Substitutions in a minibinder against a DUF2505 domain-containing protein

The target is a DUF2505 domain-containing protein from Pseudomonadota: MTMEQKYSAPIEKVFSLLTDPKWLEARSLALGEISAKVTTKKAGKGVAVSMKRHVKRELPALVAKVLSPESDLQFEETWTPDGGGYTGKLTMDIVGQPVKMTAEFSLQPAGKGCVYQIEHVVKCSIPLVGGTVARFAQGQIEEGCADEFRYLVKALKSAA

The starting binder, and first parent sequence, is: SEEEKREELKEIYELYVEAIDELKEVLKKRFKNVKEVKELIENTDIKVKEMEKKLDKVNPSKPEEVKEFIEELDKILADLEALKKKYRKKEKEQ

Predicted structure:
Amino acid sequence: MTMEQKYSAPIEKVFSLLTDPKWLEARSLALGEISAKVTTKKAGKGVAVSMKRHVKRELPALVAKVLSPESDLQFEETWTPDGGGYTGKLTMDIVGQPVKMTAEFSLQPAGKGCVYQIEHVVKCSIPLVGGTVARFAQGQIEEGCADEFRYLVKALKSAA
Amino acid sequence: SEEEKREELKEIYELYVEAIDELKEVLKKRFKNVKEVKELIENTDIKVKEMEKKLDKVNPSKPEEVKEFIEELDKILADLEALKKKYRKKEKEQ
Repeated sequence: MTMEQKYSAPIEKVFSLLTDPKWLEARSLALGEISAKVTTKKAGKGVAVSMKRHVKRELPALVAKVLSPESDLQFEETWTPDGGGYTGKLTMDIVGQPVKMTAEFSLQPAGKGCVYQIEHVVKCSIPLVGGTVARFAQGQIEEGCADEFRYLVKALKSAA
Repeated sequence: SEEEKREELKEIYELYVEAIDELKEVLKKRFKNVKEVKELIENTDIKVKEMEKKLDKVNPSKPEEVKEFIEELDKILADLEALKKKYRKKEKEQ
């Protein structure tokens, strides 16, 4: 399912925050994550962002049988200039567990603001219950994405 | 052994029923006045009773039968999750 967030701020402001290691680390902590380490590097004309986010989540009993409630999430994303905006790819792994997420996203100009779009795909290779686990993880990822959207909306309003 | 495989299937079944019951309680508490929610809960109760009867008939040594049984359980749970997502989105838009 494609998730979308419109921002009233200029695209370069939104891009600068979403690729700012210190801002991203602060976002993780503000959203209740235990710790985060974010680094960036140039990737051609774009940016590569690497995030290790340490989290603890309450899990349903079914999911707790196969996933740890406290884990490291490793995110890798690339931003590539594309026309007047950006396109990118994101992966997330739960370290030591057979859950992987991939996503394609974009940030494009829209009037005086911009629009961010992302679509997540989660896979889990655990026999029998892997589909259920993947759907749970996808729901958690989408809820986290929505929280991140709201955090940025609030941050942009405070800076205005 | 077949007895060990049947016990494993029962444990998985019980975990799905627990997840279904938890989600039903969330929907009852937050969205009890929504006709669609009431209808899904009633249908869920019927389907879970049907799955309980199927549990005794499934051959735990046949992987395709076990897979189909678990997929049916998962469908019940997935339908509840989809409805919760639909009405939480409407709740946030208000």

Every structure and every change in binding described here comes from computation, not from measurement.

1. Is the A19T/K92R candidate worse at binding the target than the parent sequence? Prediction: No, it is far better. In binder helix 1, Ala19 has no stable contact, whereas Thr19 rests against target Pro60 and hydrogen bonds to the backbone of Leu62. Nearby, binder Glu18 gains contact with target Ala61, and binder Glu22 bonds to that residue's backbone. In helix 3, Arg92 sits close to the like charge of target Arg150, just as lysine does. Threonine, offering both a methyl and a hydroxyl, seems the likelier source of the gain, though the substitutions are not tested separately. This candidate becomes the parent sequence.

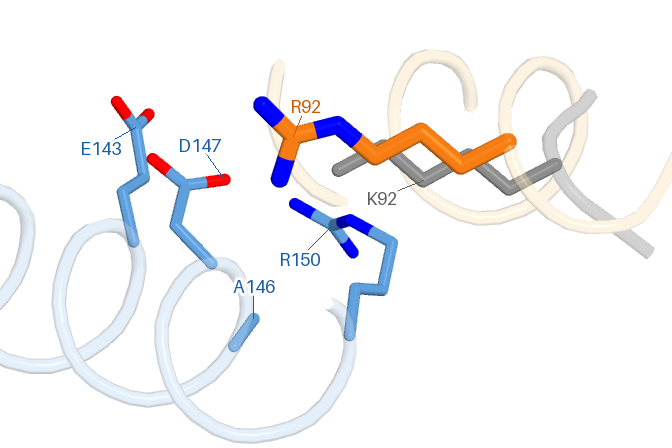
K92R, with the old side chain in gray, the new one in orange, and target Glu143, Ala146, Asp147 and Arg150 in blue. These views use one predicted model apiece and draw its polar contacts as dashes; the description keeps to bonds found in a majority of the models.

2. How does V66A/E81Y/R92V alter the interaction with the target? Prediction: It is greatly diminished. All three substitutions lie in binder helix 3. Val66 leans on target Leu128, which the shorter alanine hardly reaches. Binder Glu81 forms a salt bridge with target Arg135, while tyrosine only grazes Pro60, Arg135 and Phe136. Binder Val92 removes the like charge near target Arg150 but finds no partner. The lost packing and charge pair probably outweigh any relief, and the parent sequence stays.

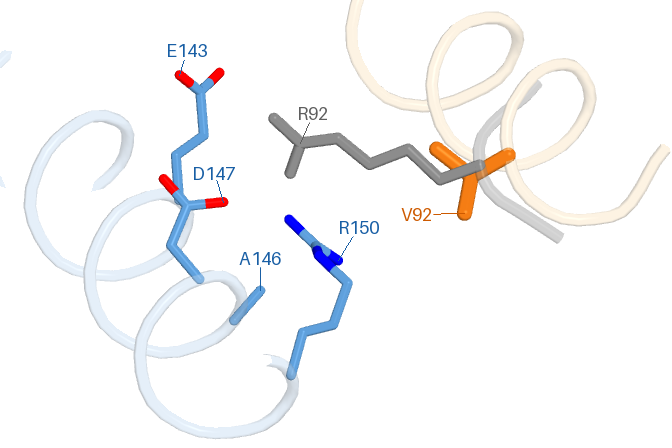
R92V, shown with target Glu143, Ala146, Asp147 and Arg150.

3. What does I12K/D74S/E81Q do to affinity for the target? Prediction: It lowers it sharply. In binder helix 3, Asp74 and Glu81 both form salt bridges with target Arg135, and Asp74 also hydrogen bonds to target Thr132. Ser74 bonds to both target residues and Gln81 lies against target Arg135 and Phe136, but neither carries a charge. Binder Lys12 meets target Leu128 more fully than isoleucine does, and further packing appears at target Ala61 and Phe136. These added contacts apparently cannot make up for losing both acids. The candidate is set aside.

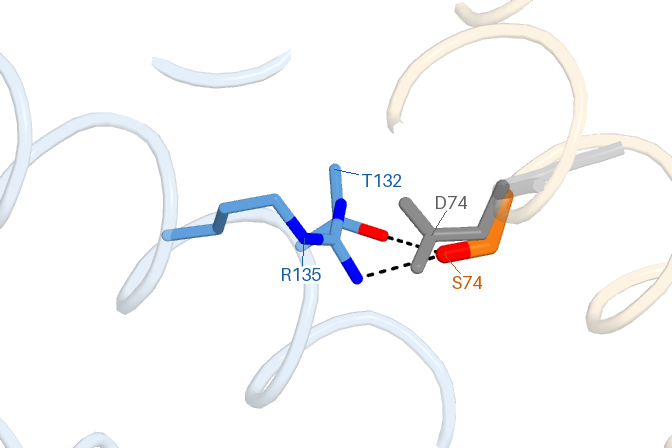
D74S beside target Thr132 and Arg135.

4. Is I70S/E81Q good or bad for binding? Prediction: Very bad. In binder helix 3, Ser70 still touches target Leu128, but a small polar side chain is probably a poorer partner for leucine than isoleucine is. Binder Gln81 trades the salt bridge to target Arg135 for a hydrogen bond and contact with Phe136. The salt bridge from binder Arg88 to target Glu143 also disappears. Either substitution could contribute, and neither is kept.

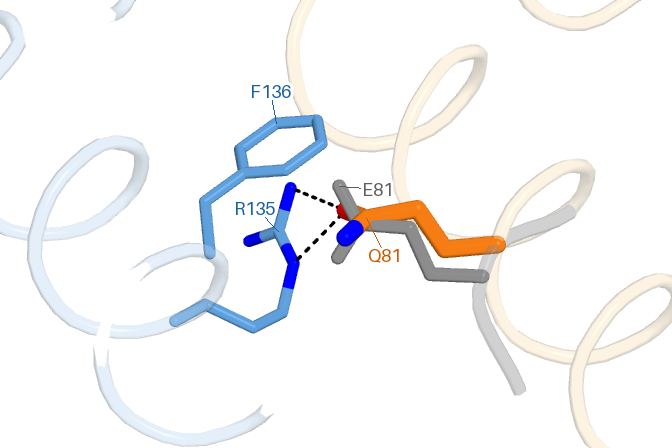
E81Q beside target Arg135 and Phe136.

5. Does Y16F/E91A weaken binding? Prediction: No, binding looks about the same. In binder helix 1, Tyr16 nestles against target Leu62 and Thr132 and hydrogen bonds to the latter. Phenylalanine keeps the packing without the bond, suggesting that the hydroxyl is dispensable. Binder position 91, in helix 3, makes no lasting contact as either residue. The parent sequence is retained.

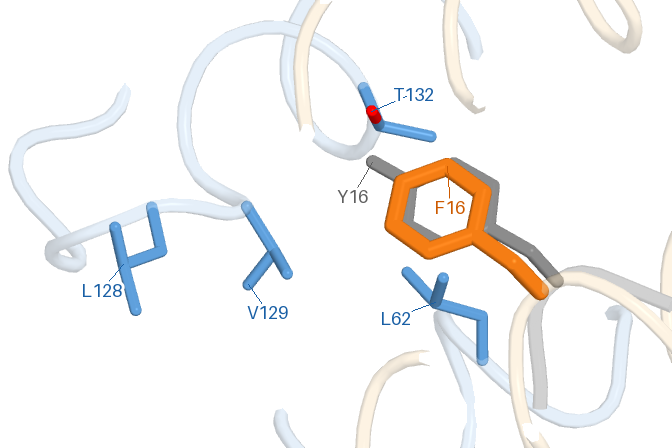
Y16F among target Leu62, Leu128, Val129 and Thr132.

6. Is the Y16R/I70Y/R88K candidate worse at binding than the parent sequence? Prediction: No, it is roughly equivalent. The binder does shift, however. Its Arg16 keeps tyrosine's contacts with target Leu62 and Thr132 and adds a bond to the Leu128 backbone. Binder position 70 moves from target Leu128 to Gly131, and Lys88, in binder helix 3, loses the salt bridge to target Glu143. Binder Glu11, Ile12 and Leu15 settle onto target Leu128, while binder Glu18 loses its packing and Thr19 and Glu22 their backbone bonds. Gains and losses seem to cancel, and nothing carries forward.

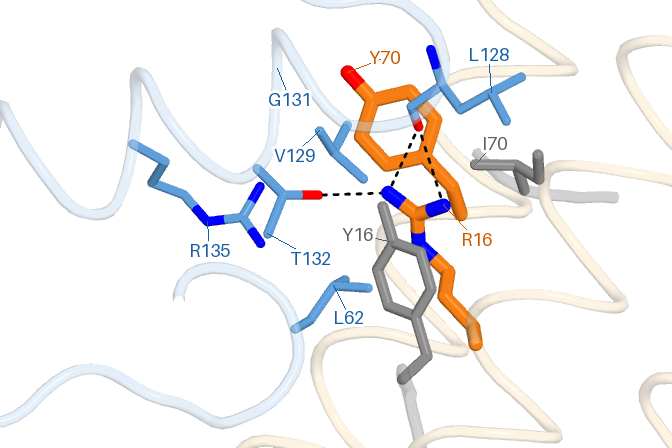
Y16R/I70Y with target Leu62, Leu128, Val129, Gly131, Thr132 and Arg135.

7. How does E22Q/T44S/I70V alter the interaction with the target? Prediction: It is enhanced. Binder Gln22 keeps glutamate's hydrogen bond to the backbone of target Ala61 and adds contact with Pro60; a neutral amide may suit this uncharged patch better. Binder Val70 preserves hydrophobic contact with target Leu128, and binder Leu15 gains contact with target Ala61. Position 44, in binder helix 2, has no consistent target partner before or after. The credit cannot be divided, and all three substitutions enter the parent sequence.

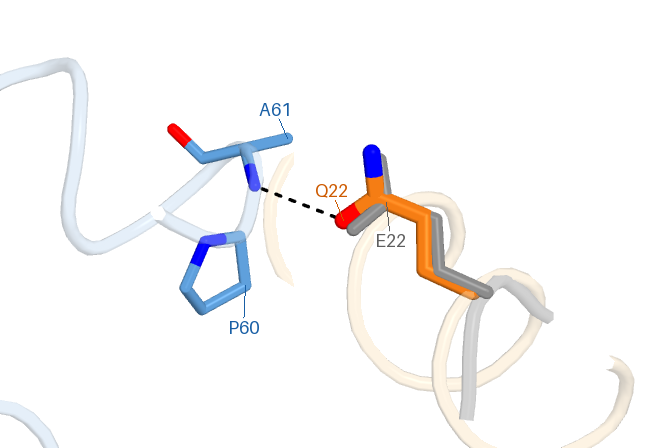
E22Q beside target Pro60 and Ala61.

8. What does Q22D/D74L/R92Q do to affinity for the target? Prediction: It lowers it greatly. The complex cannot be modelled reliably, so the new contacts are unknown. Leucine at binder position 74 can supply neither aspartate's hydrogen bond to target Thr132 nor its salt bridge to Arg135. The short, charged Asp22 may also fit target Pro60 and Ala61 less well than glutamine. Removing the binder's charge near target Arg150 with Gln92 does not rescue the candidate, which is dropped.

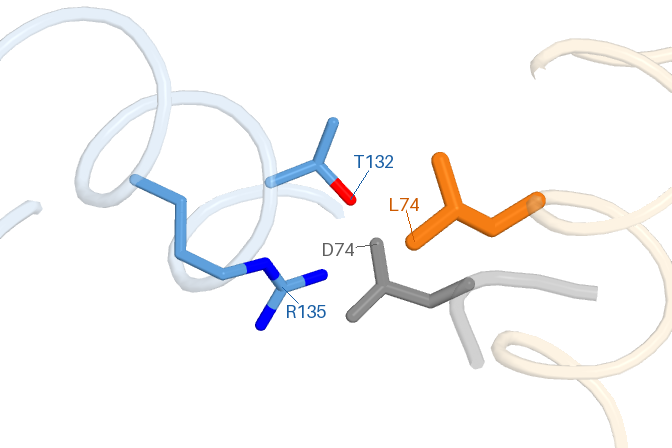
D74L with target Thr132 and Arg135.

9. Is L15M/A78D good or bad for binding? Prediction: Bad, by a wide margin. In binder helix 1, Leu15 spans target Ala61, Leu62 and Lys65, whereas methionine holds only the last two. In helix 3, Ala78 fits against target Arg135, but aspartate scarcely touches it and forms no salt bridge. An extra acid near arginine is thus no guarantee of a charge pair. Poorer packing at either site may explain the loss, and the parent sequence stands.

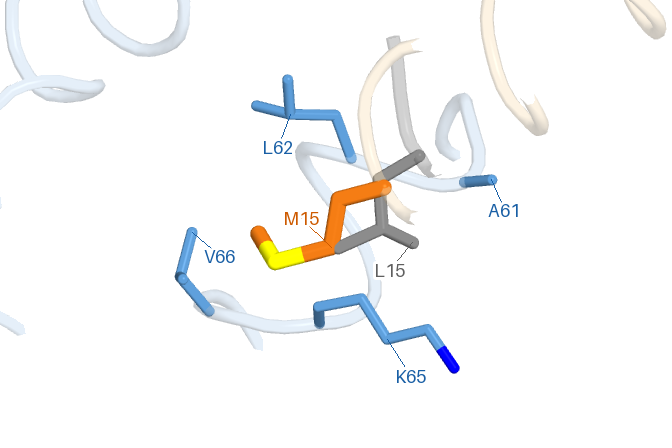
L15M among target Ala61, Leu62, Lys65 and Val66.

10. Does I12L/Y16F/R88K weaken binding? Prediction: No, it looks essentially unaffected. In binder helix 1, Leu12 makes firmer contact with target Val129 than isoleucine does, while Phe16 keeps target Leu62 and Val129 but lets go of Thr132. Binder Lys88 pairs with target Glu143, as arginine does. Each substitution largely preserves its side chain's character, which probably explains the even result. None is adopted.

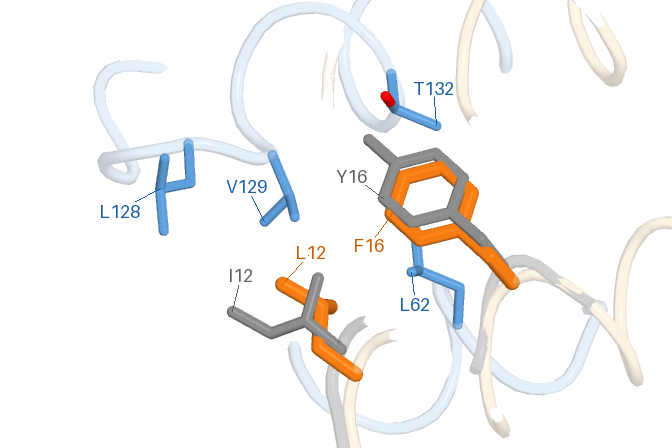
I12L/Y16F with target Leu62, Leu128, Val129 and Thr132.

11. Is the K85L/Y87E candidate worse at binding than the parent sequence? Prediction: No, it is about equal. In binder helix 3, Leu85 gives up lysine's salt bridge with target Glu142, and position 87 has no regular contact either way. That bridge seems to contribute little, perhaps because water competes well for its charges. The parent sequence is unchanged.

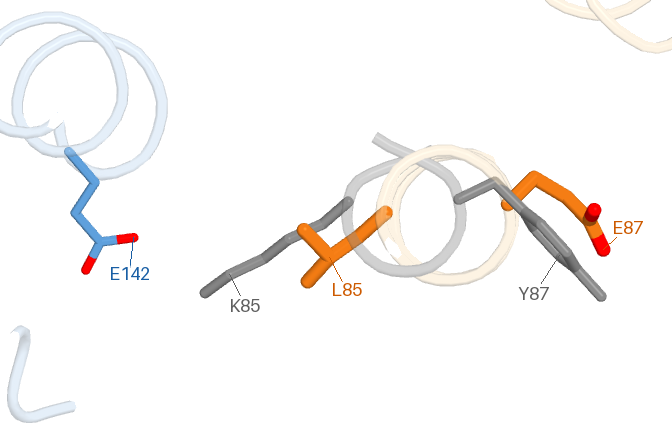
K85L/Y87E, shown with target Glu142.

12. How does F69H/R88K alter the interaction with the target? Prediction: It leaves it much as it is. Neither phenylalanine nor histidine at position 69, in binder helix 3, engages the target consistently. Binder Lys88 maintains the salt bridge to target Glu143, so either positive side chain appears to serve. The parent sequence stays.

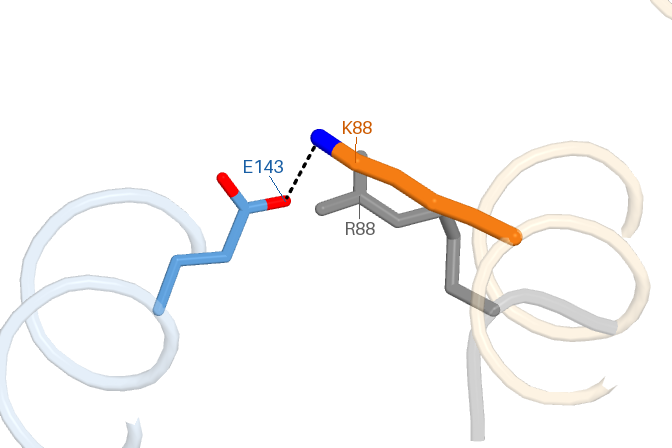
R88K beside target Glu143.

13. What does Y16F/R88K do to affinity for the target? Prediction: It leaves it about unchanged. Binder Phe16 covers target Leu62, Val129 and Thr132 as tyrosine does, lacking only the hydrogen bond, and binder Lys88 retains the pairing with target Glu143. Packing at position 16 again seems to matter more than the hydroxyl. Neither substitution is taken up.

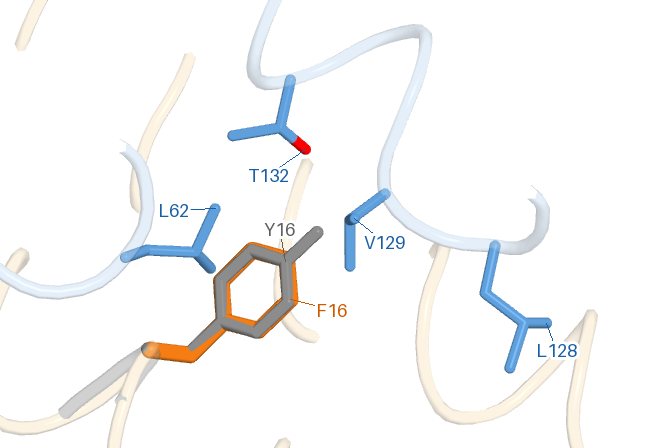
Y16F with target Leu62, Leu128, Val129 and Thr132.

14. Is Y16F/N43E/E81Q good or bad for binding? Prediction: Neither good nor bad. Binder Phe16 loses the hydrogen bond but keeps its packing, and position 43, in helix 2, has no settled contact as either residue. Binder Gln81 replaces the salt bridge to target Arg135 with a hydrogen bond, which seems sufficient while binder Asp74 remains. That points toward I70S in candidate 4, and D74S or I12K in candidate 3, as sources of their predicted losses, although their parent sequence differs. This candidate is not carried forward.

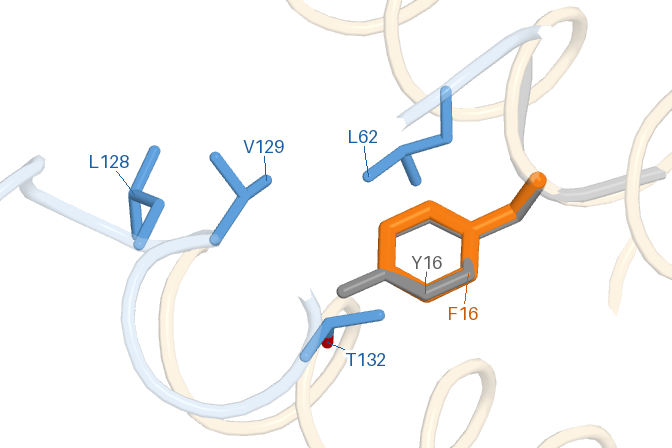
Y16F, shown alongside target Leu62, Leu128, Val129 and Thr132.

15. Does L15E/Q22E/D74V weaken binding? Prediction: Yes, severely. No dependable arrangement of the complex emerges, leaving only the old contacts to reason from. Binder Glu15 puts a charge where leucine meets target Ala61, Leu62 and Lys65, and binder Val74 cannot reproduce aspartate's polar links to target Thr132 and Arg135. Glu22, present in earlier parent sequences, is the least likely cause of so large a fall. The candidate is discarded.

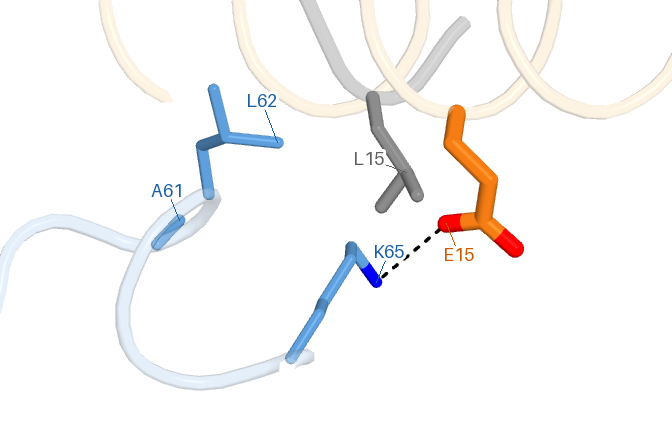
L15E with target Ala61, Leu62 and Lys65.

The best design is candidate 7, which carries A19T/E22Q/T44S/I70V/K92R and is predicted to bind far better than the start: SEEEKREELKEIYELYVETIDQLKEVLKKRFKNVKEVKELIENSDIKVKEMEKKLDKVNPSKPEEVKEFVEELDKILADLEALKKKYRKKEREQ

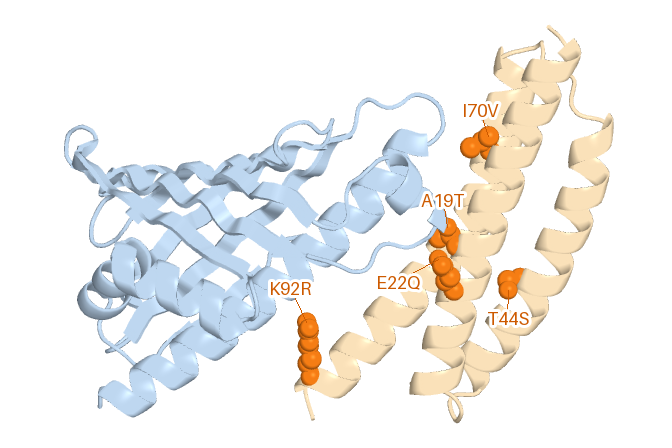
The final complex, with the target pale blue, the binder pale orange and the side chains that differ from the start as orange spheres.

The predictions favor a binder that holds this target with helices 1 and 3, though grouped substitutions make each position's role an inference. In helix 1, they favor Leu15 and a large side chain at 16 against the hydrophobic surface around target Leu62, with Thr19 and Gln22 covering target Pro60 and bonding to the neighboring backbone. In helix 3, they favor hydrophobic residues such as valine at 66 and 70 against target Leu128, while target Arg135 is best met by binder Asp74, a small Ala78, and glutamate or glutamine at 81.

The binder's hydroxyl at 16 and salt bridge at 85 appear optional, and position 88 accepts lysine or arginine. The substitutions to avoid are those that accompany large predicted losses: removing the acid at 74, shrinking 66, placing serine at 70, aspartate at 78 or tyrosine at 81, and replacing Leu15 with methionine or glutamate.